# Editing a nanobody against a cupin from Rhodospirillales

The target was a cupin from Rhodospirillales, possibly one domain of a larger protein, and the binder was a nanobody. All structures and binding outcomes here came from computer prediction, and none was measured at the bench.

Target sequence: MRRFIYSSIAVFAVVQGVAAAEQHGSMLMLPNGDSVKWQPGPADLPKGSQIAVLAGDPGQPGPFVLRVKFPPNTLVAPHRHATAENLTVLTGQFYHAMGEKVDKSSGEQMKPGGFVYLPGQMPHYVWTTDTESVVQVTGTGPFGLIYVNPSDNPGKTN

Starting nanobody: QVQLQESGGGLVQAGGSLRLSCTASGRTFSNYSMGWFRQAPGKEREFVATVSAFTGNTDYADSVKGRFTISRDNAKNTVYLQMNSLKPEDTAVYYCAAIGGFRRYTEEAYDYWGQGTQVTVSS

Backbone model:
Amino acid sequence: MRRFIYSSIAVFAVVQGVAAAEQHGSMLMLPNGDSVKWQPGPADLPKGSQIAVLAGDPGQPGPFVLRVKFPPNTLVAPHRHATAENLTVLTGQFYHAMGEKVDKSSGEQMKPGGFVYLPGQMPHYVWTTDTESVVQVTGTGPFGLIYVNPSDNPGKTN
Amino acid sequence: QVQLQESGGGLVQAGGSLRLSCTASGRTFSNYSMGWFRQAPGKEREFVATVSAFTGNTDYADSVKGRFTISRDNAKNTVYLQMNSLKPEDTAVYYCAAIGGFRRYTEEAYDYWGQGTQVTVSS
């Protein structure tokens, strides 16, 4: 009859902050697009838009990777970016047109795998029809939307 | 209409602390990036701190790094600036600002501005 008391110090190295992945520059792996963590999009995008910043910080100098999910029947009014945009359609049907005035008859339909390189400062507009669409945007910041007509900015009152 | 309102300014001795608050009314700012700027008498308004709505990343002017902390509470529609180890050079009117896009350092990028709150640091 011998009792052995094992003091098991279970050092559970569960770092409470690891789930947040708040450090930019950490490795991120998405084996498929279903594991993207979506959040509400910027107020400068139409209501119901969602984003995921996968790498970098788009508003700052340096490389970034951004995904945007657009609801169906959504228009991003004519706008430009300060820096170049590499846009790839991942899912759904997506439309792109150049210019400062909406004319949907002049646009190009972009399907999954569709791509546009857009130099900075070029006015354009984009829209969806019956389905939501997911696009990936890459570039070198600072990146953001500058609406041709400021009153078209959903994030402003006029 | 969107309105930002700062509070928590006042007079404090050097080495002291203050916490500024900025509360939005008229809409929620959970998808706005937020910044703090300040303007000392006779100077241009300058960047102090920013927090991204989308990454949670923060950044600070070199003059305040390690002393100031920006944070946000989306449930309260409020952004904070915790100011520690205050110096006479921190005396200024502090402004809260919001942008409906990604965070920026320049005041020209921000669309919404508060009225400002005075911070005075006595030696």

Residues are numbered sequentially along each chain, not by an antibody scheme.

The starting design touched the target with all three CDR loops. CDR1 lay along the target's Gly41 to Ala43, with CDR2 beside it, reaching Ile51 and Val53. CDR3 ran from the target's Ala43 and Asp44 across a hydrophobic patch to the loop spanning Asp57 to Gln60, and also met Lys156.

## Phe102→Tyr

The first mutant added a hydroxyl to Phe102 in CDR3, whose ring rested against the target's Ile51, Pro58, Leu66 and Phe143. It was predicted to bind far worse than the start, and could not be placed reliably on the target. A hydroxyl probably finds little room or partnership among such greasy side chains.

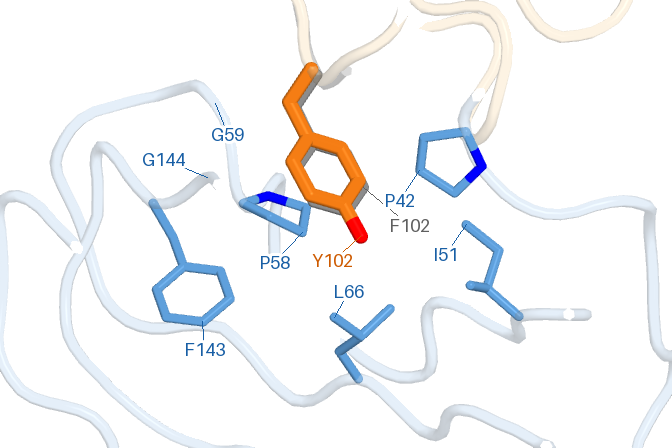
Phe102→Tyr near the target's Ile51, Pro58, Leu66 and Phe143, with the old side chain gray, the new one orange and target residues blue. The close-ups each come from a single predicted structure, whose polar contacts are dashed; a bond that most other predictions lack is treated as absent in the text.

## Phe54→Met

Phe54 in CDR2 touched the target's Gly41, Pro42 and Ile51, and its backbone hydrogen-bonded to Gln39. Methionine was predicted to improve binding, and this became the best design so far.

Met54 kept only Pro42 and Ile51. The pose shifted, and the binder's Arg103 and Tyr105 each lost some contact with the target's Gln60. These losses do not explain the gain, though a flexible side chain may have let the binder settle differently.

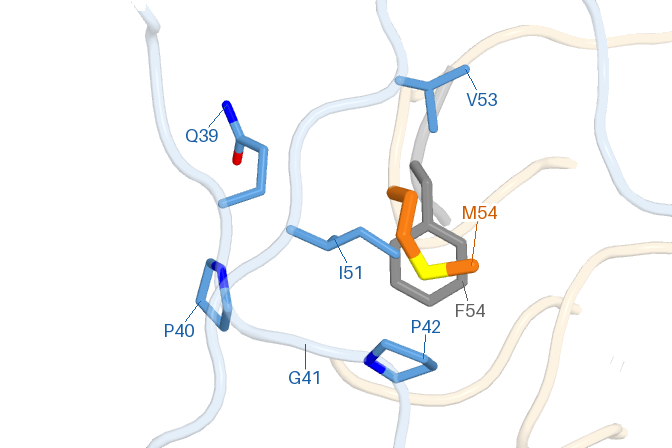
Phe54→Met beside the target's Gln39, Gly41, Pro42 and Ile51.

## Asn31→Ile, Gly56→Tyr and Gly100→Ile

Asn31 in CDR1 lay against the target's Pro42 and Ala43, while Gly56 in CDR2 had no lasting contact. Gly100 in CDR3 paired its backbone with the target's Ala43 and Asp44. Together the edits were expected to hurt badly, and no dependable pose emerged. Bulk at position 100 may have disrupted the pairing, but no edit was tested alone.

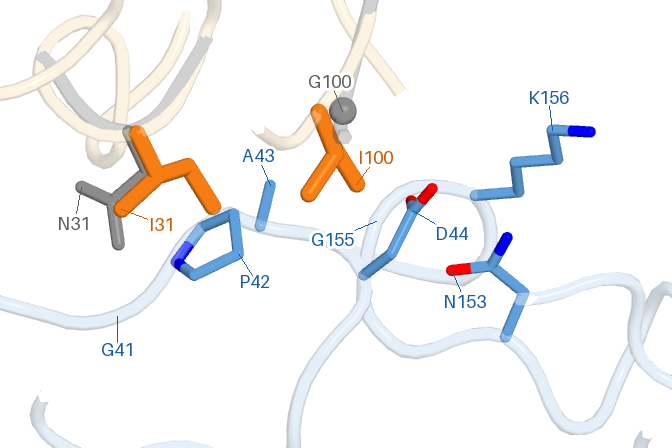
Asn31→Ile and Gly100→Ile, laid onto the earlier design's pose, near the target's Pro42, Ala43 and Asp44.

## Gly100→Pro, Phe102→Leu and Arg104→Ile

These CDR3 edits replaced the backbone-paired glycine, the ring in the hydrophobic patch, and an arginine that hydrogen-bonded to the backbone of the target's Gly59. The mutant was a much poorer predicted binder, with an uncertain placement. Proline lacks a backbone NH, leucine is smaller than phenylalanine, and isoleucine's side chain cannot hydrogen-bond, so any could have contributed.

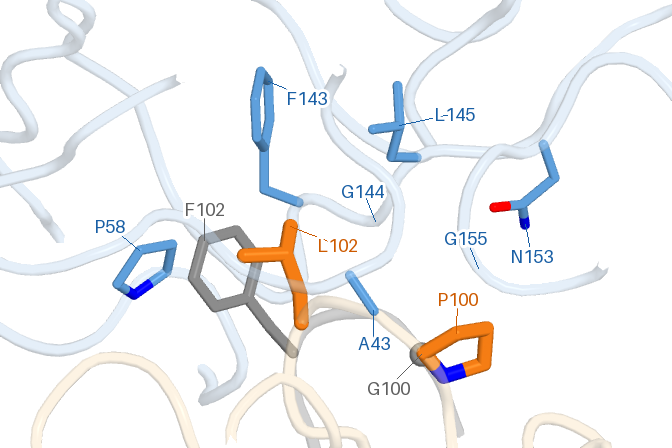
Phe102→Leu and Gly100→Pro near the target's Ala43, Pro58 and Phe143.

## Tyr32→Ala, Arg104→His and Tyr105→Glu

Tyr32 in CDR1 touched the target's Ala43 and hydrogen-bonded to the Gly155 backbone. In CDR3, Arg104 met the target's Gly59 and Tyr105 leaned on its Gln60. The combination was predicted to impair binding severely, leaving no trustworthy pose. Shortening side chains in two loops at once may have removed too much support.

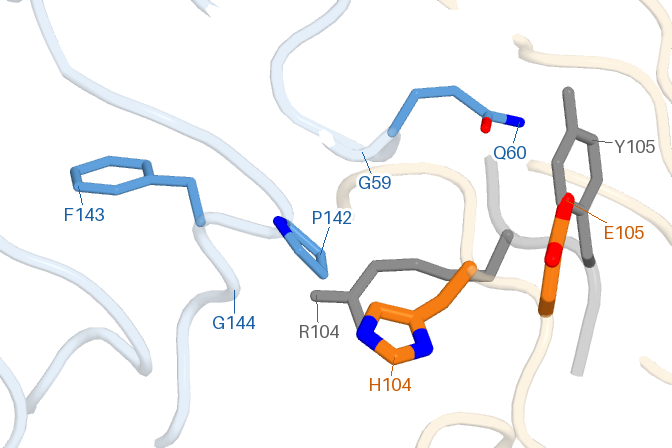
Arg104→His and Tyr105→Glu near the target's Gly59 and Gln60.

## Asp111→Glu

Asp111 in CDR3 formed a salt bridge with the target's Lys156, while sitting near the like-charged Asp44. With glutamate, the design was predicted to bind worse.

Glu111 only grazed the target's Asn153 and Lys156. The pose moved, and the binder's Gly101 lost its backbone hydrogen bond to the target's Asp44. The charge was unchanged, so the extra length probably spoiled the salt bridge's geometry.

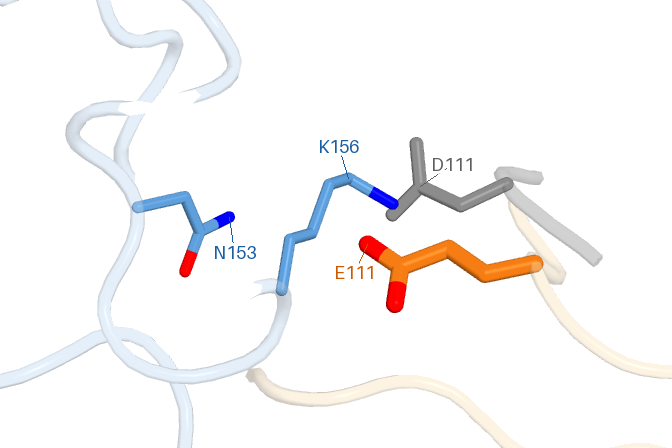
Asp111→Glu beside the target's Asn153 and Lys156.

## Tyr105→His

Tyr105 rested against the target's Gln60. The histidine mutant was a better predicted binder and took over as the best design so far, now carrying Met54 and His105. The smaller ring touched the same glutamine, so the contacts leave the gain unexplained.

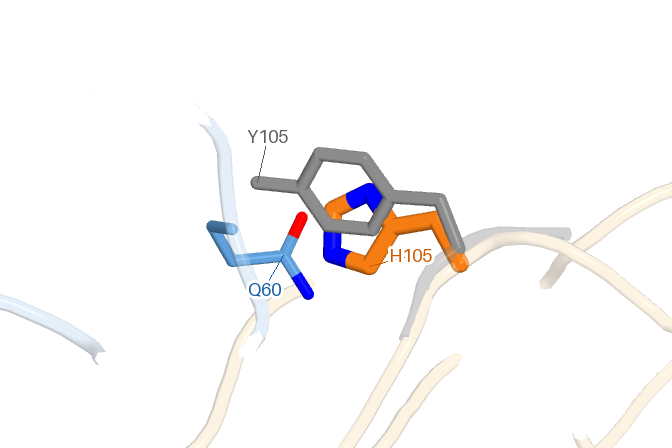
Tyr105→His beside the target's Gln60.

## Tyr32→Phe, Gly100→Val and Arg103→Asp

These edits removed the hydroxyl from Tyr32, which reached the target's Gly155, and added a branched side chain at Gly100. They also reversed the charge of Arg103 in CDR3, salt-bridged to the target's Asp57. Binding was predicted to be far worse, and the complex could not be modelled with confidence. Crowding at position 100 was again plausible, but inseparable from the other changes.

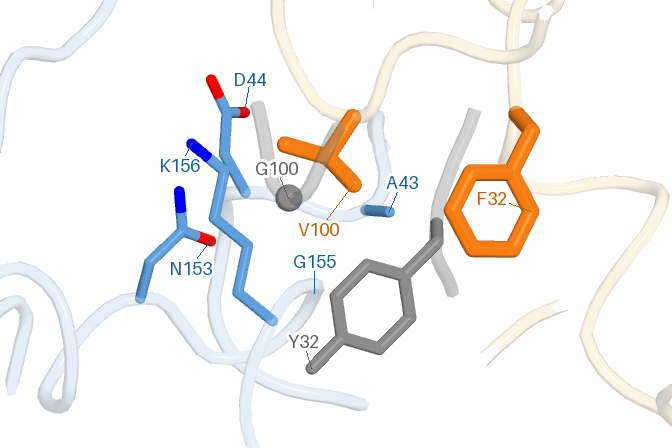
Gly100→Val and Tyr32→Phe near the target's Ala43, Asp44 and Gly155.

## Met54→Leu, Phe102→Leu and His105→Gln

Met54 touched the target's Pro42 and Ile51, Phe102 occupied the hydrophobic patch, and His105 lay against the target's Gln60. This trio was expected to hurt greatly and gave no reliable pose. It shared Leu102 with an earlier mutant that fared similarly, which cast suspicion on that edit.

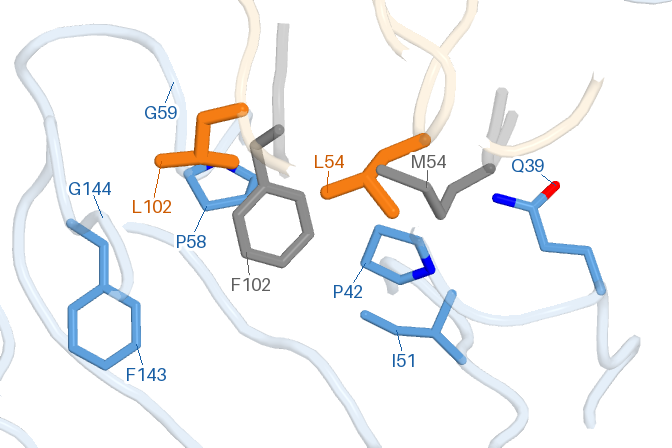
Phe102→Leu and Met54→Leu near the target's Pro42, Ile51, Pro58 and Phe143.

## Ser33→Asn

Ser33 in CDR1 made no persistent contact with the target. Asparagine there was predicted to impair binding sharply. It made no steady contact either, so the interface offers no explanation. The larger side chain may have disturbed the binder's own loops.

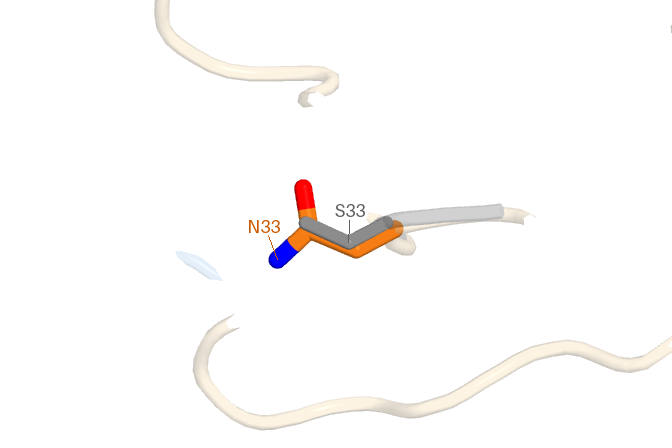
Ser33→Asn, with no target residue close enough to be drawn.

## Met54→Asn

This edit put a short polar side chain where Met54 met the target's Pro42 and Ile51. The result was a poorer predicted binder. Asn54 kept Ile51 but lost Pro42, suggesting that this surface prefers a larger nonpolar partner. The binder's Asp111 also no longer sat near the target's Asp44, evidently without making up the loss.

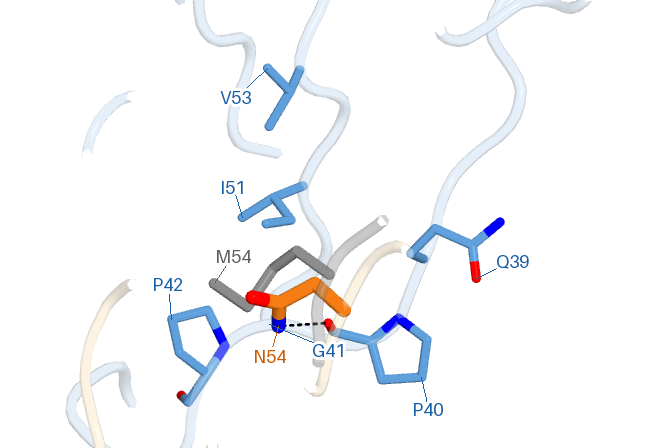
Met54→Asn beside the target's Pro42 and Ile51.

## Asn31→Ser, Met54→Phe and Gly100→Ala

All three positions lined the target's stretch from Pro42 to Asp44, with Asn31 and Gly100 bonded to its backbone. Predicted binding was about the same, and the edits were not kept.

Ser31 hydrogen-bonded to the target's Gly41 backbone, and Phe54 regained its original contacts. Ala100 preserved the backbone pairing and touched the target's Ala43, Asp44 and Gly155, although the binder's Gly101 lost its bond to Asp44. A methyl group apparently fits at position 100, at least in this company.

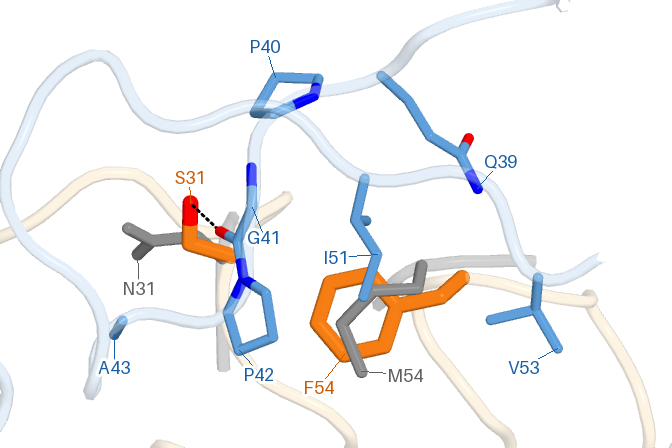
Met54→Phe and Asn31→Ser near the target's Gln39, Gly41, Pro42 and Ala43.

## Arg27→Asn, Met54→Tyr and Gly100→Met

Arg27 in CDR1 hydrogen-bonded to the target's Gly155, Thr157 and Asn158. Met54 still covered the target's Pro42 and Ile51, and Gly100 held its backbone pairing. The mutant was predicted to bind much worse, with no convincing placement. Losing the arginine's reach or enlarging either other residue could have been responsible.

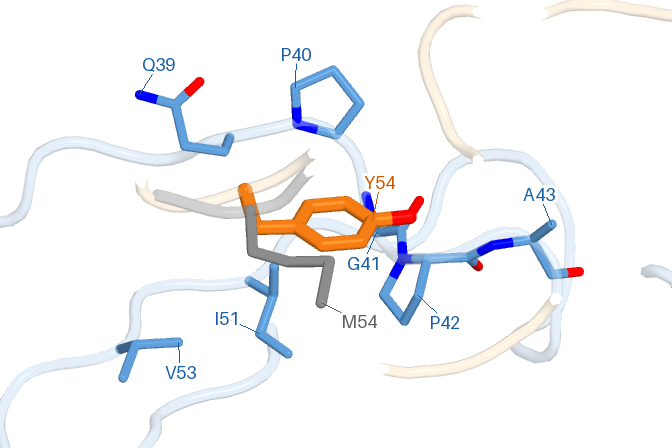
Met54→Tyr, laid onto the earlier design's pose, near the target's Gln39, Pro42 and Ile51.

## Phe102→Leu

Here leucine alone replaced the ring lying against the target's Ile51, Pro58, Leu66 and Phe143. It was predicted to impair binding heavily, and the pose became unreliable. This edit could by itself account for both earlier mutants containing it. Taken with the tyrosine result, it suggests that the patch needs a side chain both flat and fully nonpolar.

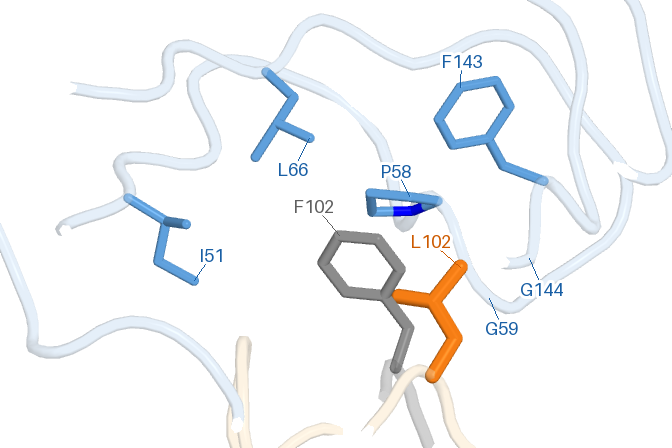
Phe102→Leu among the target's Ile51, Pro58, Leu66 and Phe143.

## Ser30→Asp, Met54→Phe and Arg103→Asp

Ser30 in CDR1 had no stable contact, and Met54 touched the target's Pro42 and Ile51. Arg103 formed a salt bridge with the target's Asp57 and a backbone hydrogen bond to its Gln60. The set was predicted to improve binding and was carried forward with His105 as the best design so far.

In a shifted pose, Asp30 stayed free, Phe54 spanned the target's Gln39, Gly41, Pro42 and Ile51, and Asp103 touched its Pro142. The binder's Thr55 now hydrogen-bonded to the target's Asp57, while Gly101, Arg104 and His105 lost contacts. No single edit can be credited, but the Arg103 salt bridge appeared dispensable.

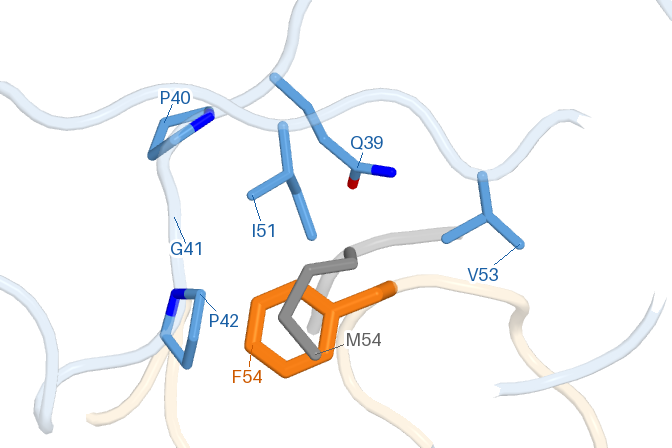
Met54→Phe beside the target's Gln39, Gly41, Pro42 and Ile51.

## Tyr32→Arg, His105→Leu and Glu108→Asp

Tyr32 still met the target's Ala43 and Gly155, and His105 now hydrogen-bonded to the target's Gly59 backbone. Glu108 in CDR3 had no regular partner. These edits gave a better predicted binder and were kept.

Arg32 reproduced the tyrosine's contacts. Leu105 only brushed the target's Arg3, Ile5 and Gly59 to Pro61, and Asp108 grazed its Met1. The pose shifted again, bringing the binder's Phe47 against the target's Ile5, Thr58 into backbone pairing with its Ala10, and Asp59 into a hydrogen bond with its Gln60. This broader footprint may explain the gain, whichever edit caused it.

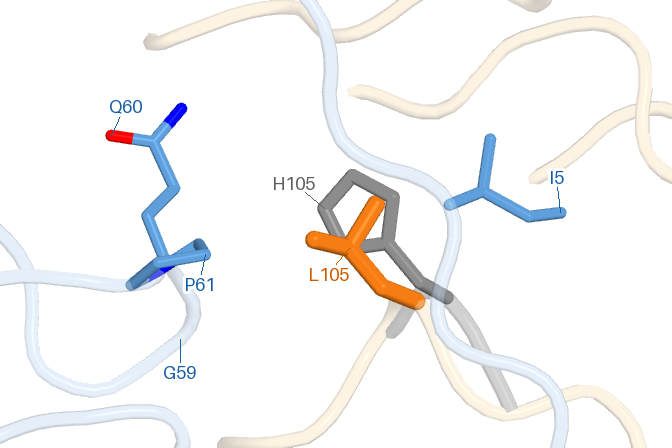
His105→Leu, with the old binder laid onto the new pose, near the target's Ile5, Gly59, Gln60 and Pro61.

## The resulting design

That mutant was the best overall, with a confidently modelled interface and far better predicted binding than the start. It carried Ser30→Asp, Tyr32→Arg, Arg103→Asp, Tyr105→Leu and Glu108→Asp, with position 54 back to phenylalanine.

Final nanobody: QVQLQESGGGLVQAGGSLRLSCTASGRTFDNRSMGWFRQAPGKEREFVATVSAFTGNTDYADSVKGRFTISRDNAKNTVYLQMNSLKPEDTAVYYCAAIGGFDRLTEDAYDYWGQGTQVTVSS

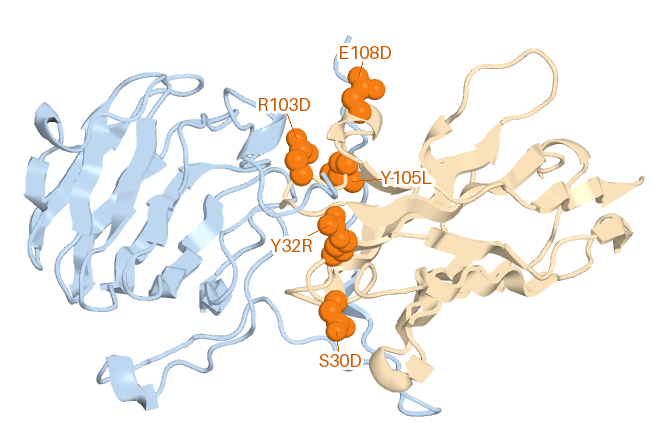
The final complex, with the target pale blue, the binder pale orange and side chains that differ from the start as orange spheres.

## What this target wants from a binder

Above all, the predictions favor phenylalanine at binder position 102, against the target's Ile51, Pro58, Leu66 and Phe143. Position 54 suits a sizeable nonpolar residue, phenylalanine or methionine, over the target's Pro42 and Ile51. Binder positions 31 and 100 pair with the target's backbone around Ala43, and glycine or perhaps alanine looks safest at 100. Position 32 accommodates tyrosine or arginine, both long enough to reach the target's Gly155, and position 111 favors aspartate opposite its Lys156.

Positions 103 and 105 appear more adaptable. In the final model, the binder's Asp103, Arg104 and Glu107 formed salt bridges with the target's Arg2, Asp57 and Arg3 respectively, though none of these pairings was tested alone.

The predictions argue against tyrosine or leucine at binder position 102, asparagine at 33 or 54, and glutamate at 111. Proline and residues larger than alanine at 100 also look risky, although they were only tried alongside other edits.